Editing a minibinder against a bacterial DUF3052 domain-containing protein

The target was a bacterial DUF3052 domain-containing protein: MSAIFKKLNLKHESAVLVLNAPASFEPELAALAGPQILRRLDEANSPEFVLAFVTRLTEVEALSAQLLGRLEGDAKLWFAYPKQSSKRLSCDFHRDTGWQALAAAGFESVRMVAIDEDWSALRFRKSAYVKTAKA

The starting minibinder was: QPRRITQKEAEQEVENLEEKYDFEDVESNRKWEDDGGKRYLTVRFYFPNGDRYVHIFEQDGDLWIHIRRKR

Predicted complex (target, then binder):
Amino acid sequence: MSAIFKKLNLKHESAVLVLNAPASFEPELAALAGPQILRRLDEANSPEFVLAFVTRLTEVEALSAQLLGRLEGDAKLWFAYPKQSSKRLSCDFHRDTGWQALAAAGFESVRMVAIDEDWSALRFRKSAYVKTAKA
Amino acid sequence: QPRRITQKEAEQEVENLEEKYDFEDVESNRKWEDDGGKRYLTVRFYFPNGDRYVHIFEQDGDLWIHIRRKR
């Protein structure tokens, strides 16, 4: 299994929904063996694993409106966004404030991983599944 | 003497820490907090074995200081 998808906690899922993948990520998808790779929301009713690439707040809002209600249980949800340090890509929202649509839908960020020099990804979980900070 | 850094540098240091601990089944959160008239940027990591690691950056005027790291 690809090292990136290991970091993204891909395990038993038979399909992954990947939205807006940049050209730089296509080799990782080509190397991923096992799960079916879906590229559009209309290909998945209740996706168990989602990786969505976004660079604009309007994209976060649109995907949240279309996707979050379809997620059942503790589905794995990642939003990838340009790193602040990226010299090639810009992001029109800040990683600490750009996720209000997810927060309003009851999701919290629980982990960040680096995809590459230009992209980071945040995992979001429904609040019921978020482990409480231990004292 | 603690190194004084910009807000952008503190944010980048938190991101570097998030990347350092980006392995399987680690959870983390990054949070801005106000306490006692000072602003803080905190990142906490929660490991599967129950260990935790915390870093706190405190605002000091226009600059920031890394004031705490612990498990």

All structures and binding outcomes here were computed, not measured.

The first trial, Y21I, was predicted to improve binding. In a binder loop, Y21 had made no lasting target contact, whereas I21 lay against target R111 and formed a backbone hydrogen bond with it. Binder E18 also gained a backbone bond to R111, while binder D22 lost its links to target K7 and R111. The smaller, branched side chain may have helped the loop settle against the arginine. This design became the baseline.

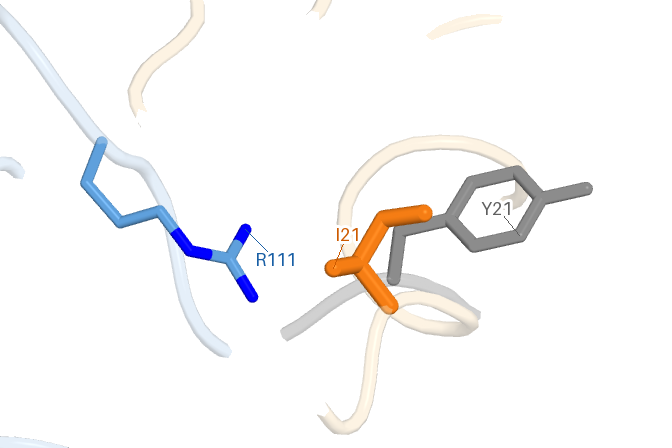
Y21I is shown beside target R111, with the old side chain gray, the new one orange and the target blue. The close-ups each come from a single predicted structure, whose polar contacts are dashed; the discussion ignores those that don't recur across predictions.

R30W, in the binder's first strand, was predicted to impair binding severely. R30 had formed a salt bridge with target D96, despite lying near the positive target R95. Tryptophan still touched R95 but lost the bridge, suggesting that the charge pair outweighed any repulsion. The edit was dropped.

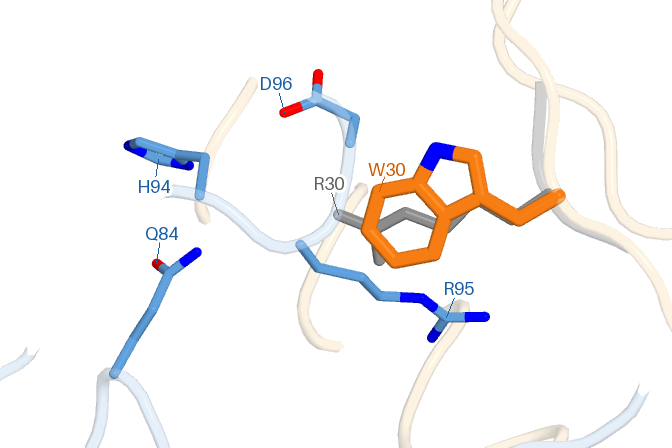
R30W is shown with target Q84, H94, R95 and D96.

Next came E15D/S28E, which was predicted to improve binding. In the binder's first helix, D15 kept the contact with target M112 and added a salt bridge to target R95. In the first strand, E28 preserved the backbone pairing with target V110, packed and formed a salt bridge with target R111, and hydrogen-bonded to the M112 backbone. Both acids plausibly suited this arginine-bearing patch, though neither edit was tested alone. Both were carried forward.

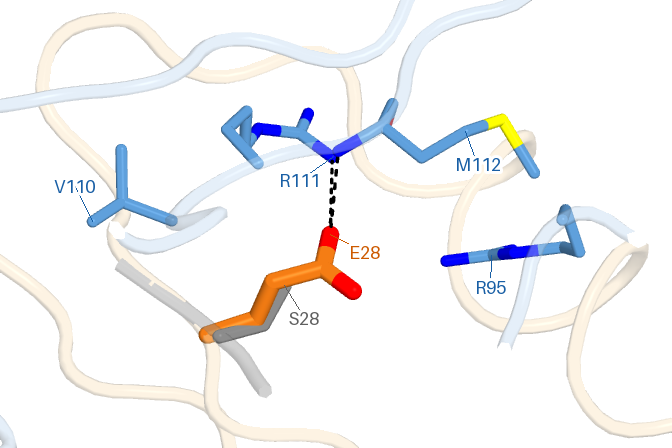
S28E is shown with target R95, V110, R111 and M112.

With E11R, in the first helix, predicted binding was greatly impaired. Arginine hydrogen-bonded to target H94, as glutamate had. Elsewhere, binder E28 gained a salt bridge to target R95 and binder E24 lost one to target K6. This exchange did not readily explain so large a drop. The baseline stood.

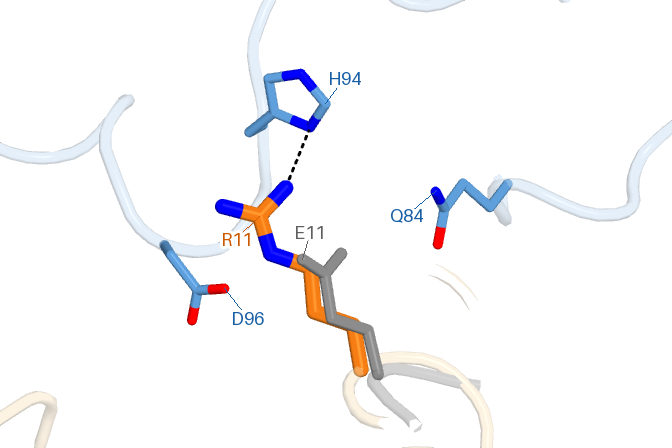
E11R is shown with target Q84, H94 and D96.

E18L, in the same helix, was predicted to impair binding sharply and was discarded. E18 had formed a salt bridge with target R95, made a backbone hydrogen bond to target R111 and rested against target M112. The variant could not be placed reliably on the target. Leucine cannot pair with arginine's charge, which may have been the cause.

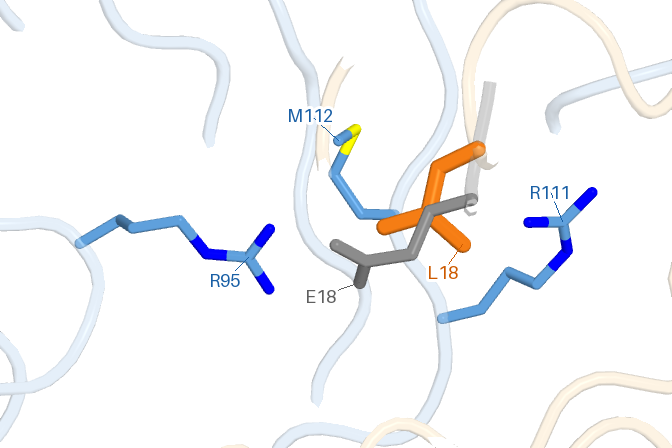
E18L is overlaid on the earlier design's pose, with target R95, R111 and M112.

The loop edit F23H was predicted to improve binding. Both phenylalanine and histidine only grazed target R111. The neighboring binder E24 gained a backbone hydrogen bond to target N9 and lost its salt bridge to target K6. The loop may have shifted, but the edited residue's own contacts offered no explanation. H23 joined the baseline.

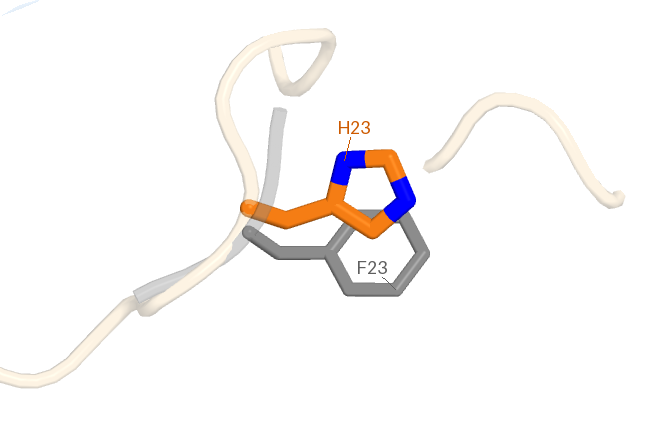
F23H is shown with no target residue near enough to draw.

For N29R, in the first strand, the prediction was a large impairment of binding. N29 had only brushed target T132, and the variant's position on the target was uncertain. Arginine's bulk or charge might have been unwelcome, but no contact established this. N29 stayed.

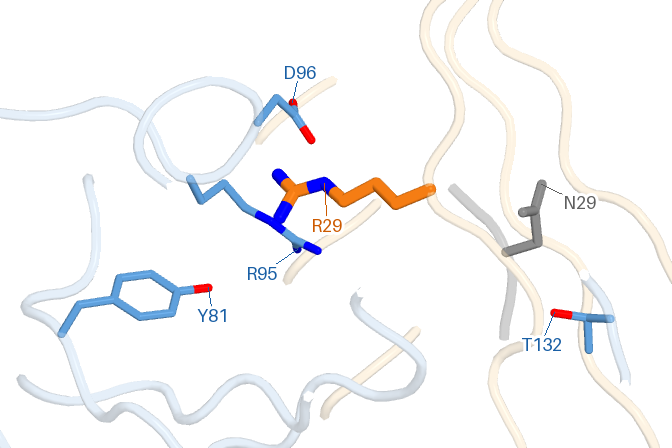
N29R is overlaid on the earlier design's pose, with target Y81, R95, D96 and T132.

E11R was tried again, now on the baseline containing H23, and was predicted to impair binding. Arginine leaned against target H94 in place of hydrogen-bonding to it, and formed a salt bridge with target D96. A new salt bridge thus did not guarantee a better design. The lost hydrogen bond could not explain both E11R results, since it had survived in the earlier trial. E11 was retained.

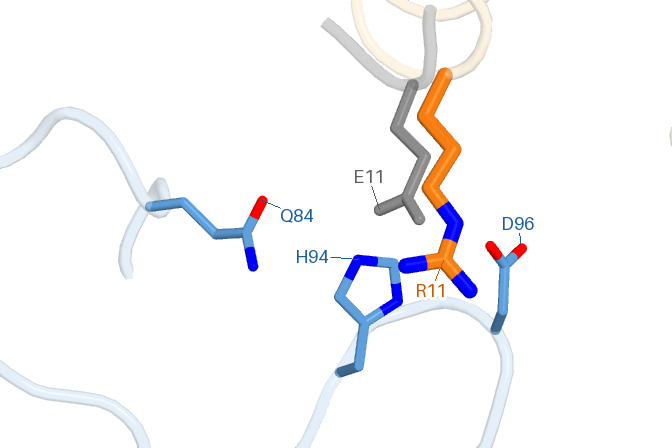
E11R is shown beside target Q84, H94 and D96.

The helix edits K8L/E19R were together predicted to impair binding strongly. Binder position 8 lost only a marginal contact with target Q84. At position 19, a salt bridge to target K83 gave way to neighboring positive charges, and packing with target M112 disappeared. Binder E18 and E24 also lost backbone hydrogen bonds to the target. Charge reversal seemed the likelier cause, although the trial did not separate the edits. Neither was kept.

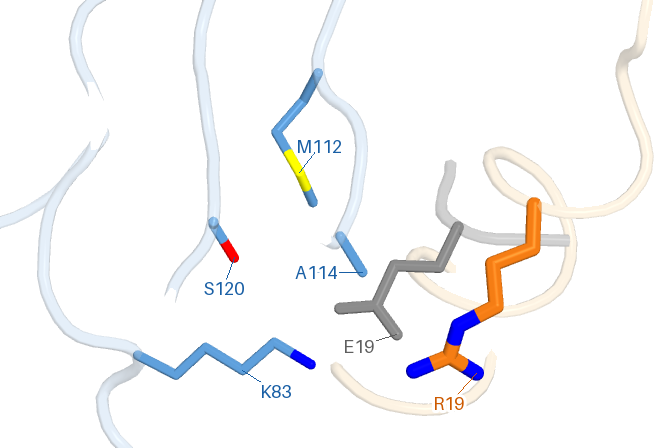
E19R is shown with target K83, M112, A114 and S120.

W32K, in the first strand, was predicted to impair binding greatly. Tryptophan had both lain against target D96 and hydrogen-bonded to it. Lysine might seem a natural partner for aspartate, yet no dependable complex emerged. The broad, rigid ring perhaps supplied a fit that a flexible charged chain could not. W32 remained.

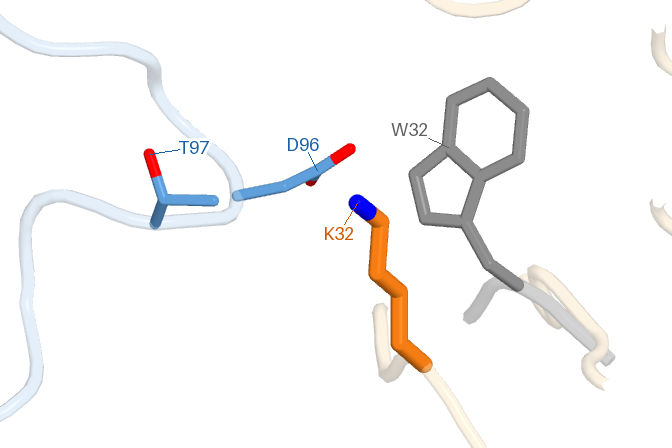
W32K is shown with target D96 and T97.

Predicted binding was heavily impaired by the loop edit I21D. Aspartate kept the backbone hydrogen bond to target R111 but lost isoleucine's packing there, and no salt bridge replaced it. Binder E24 and D25 also lost their hydrogen bonds to target N9. A new contact between binder V26 and R111 apparently did not compensate, and the baseline was unchanged.

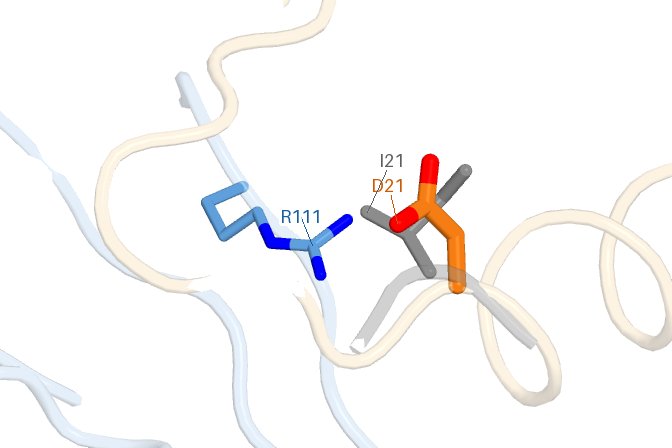
I21D is shown with target R111.

D25Q, farther along the loop, was predicted to impair binding severely and was set aside. D25 had made a hydrogen bond to target N9 and a salt bridge to target K11. Glutamine can hydrogen-bond but is longer and uncharged. Either difference could have mattered, as the variant gave no trustworthy arrangement to inspect.

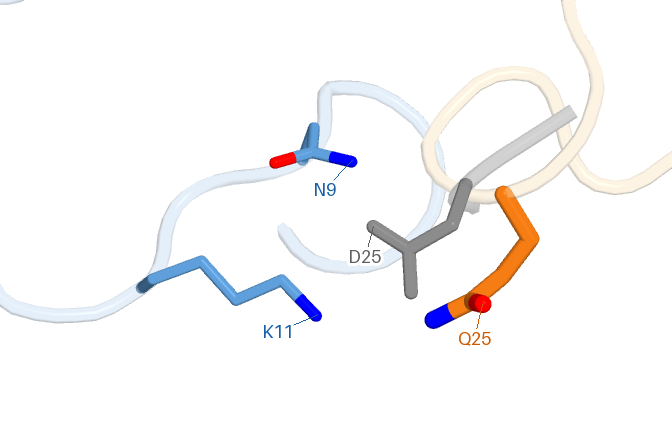
D25Q is overlaid on the earlier design's pose, with target N9 and K11.

At the same position, D25R was also predicted to impair binding severely. It replaced the acidic partner of target K11 with a positive residue, and the binder's placement was again unresolved. Together, the neutral and positive replacements suggested a need for a short acidic side chain, and D25 was kept.

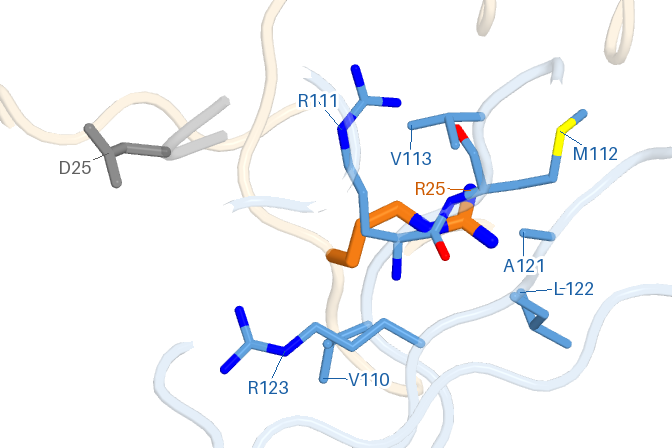
D25R is overlaid on the earlier design's pose, with target V110 to V113 and A121 to R123.

E24P/E27L left predicted binding about the same. In the loop, P24 kept the backbone hydrogen bond to target N9 but lost contact with target K6 and the salt bridge to target K11. In the first strand, L27 still touched target V110 but gave up the salt bridge to target R125 and the contacts with target K131. Binder V26 gained a backbone hydrogen bond to target R111. Either the lost contacts mattered little or gains offset them. The edits were not adopted.

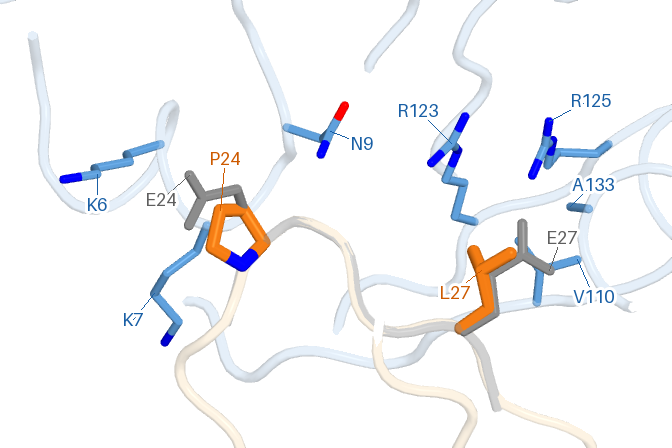
E24P/E27L is shown with target K6, K7, N9, V110, R123, R125 and A133.

The loop edit I21T was predicted to impair binding and was not kept. Threonine is branched like isoleucine but smaller and polar. It preserved the backbone hydrogen bond to target R111 without the packing, and binder D25 lost its hydrogen bond to target N9. Alongside tyrosine and aspartate, it pointed to a preference for a medium-sized nonpolar side chain here.

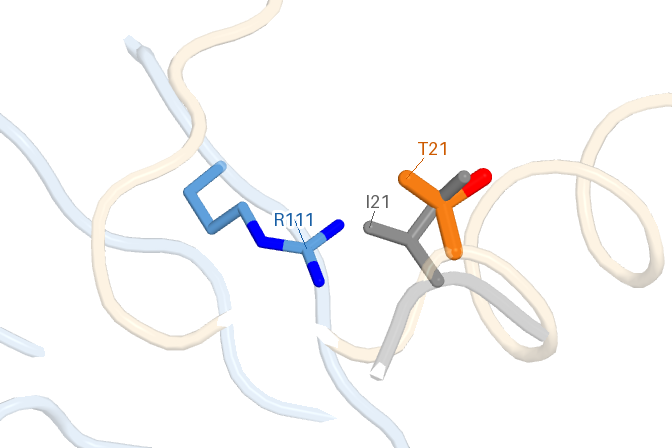
I21T is shown with target R111.

With E19Q, in the first helix, binding was predicted to be impaired. Glutamine stayed against target A114 but lost the salt bridge to target K83 and the contact with target M112. The binder loop's hydrogen bonds to target N9 also disappeared. Because glutamine is close to glutamate in size, the result suggested that the negative charge mattered. E19 stayed.

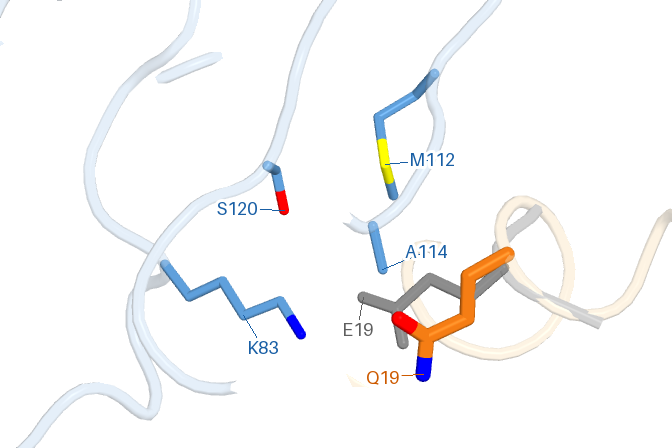
E19Q is shown with target K83, M112, A114 and S120.

The best design overall carried E15D/Y21I/F23H/S28E. Its interface was modelled with confidence, and it was predicted to bind far better than the starting design.

Its sequence was: QPRRITQKEAEQEVDNLEEKIDHEDVEENRKWEDDGGKRYLTVRFYFPNGDRYVHIFEQDGDLWIHIRRKR

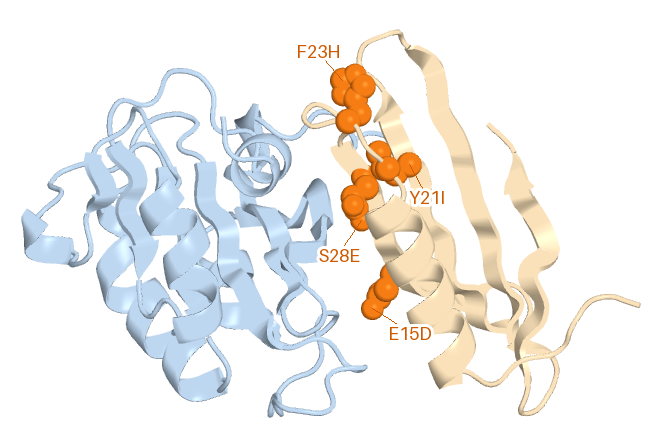
The whole final complex is shown with the target pale blue, the binder pale orange and the side chains that differ from the start as orange spheres.

The predictions favored a binder that met the target's positive residues with well-placed acids: E18 at target R95, E19 at target K83, and D25 at target K11 and N9. Binder D15 and E28, facing target R95 and R111, were favored as a pair, with the E28 backbone bonded to target V110. Binder position 21 suited a compact nonpolar side chain against target R111, while target D96 was best served by the binder's positive R30 and aromatic W32. Histidine was preferred to phenylalanine at binder position 23 for unclear reasons, and positions 24 and 27 tolerated a joint replacement. The predictions argued against removing the acids at binder positions 18, 19 and 25, placing arginine at 11 or 29, using a small polar residue at 21, or introducing tryptophan at 30 or lysine at 32.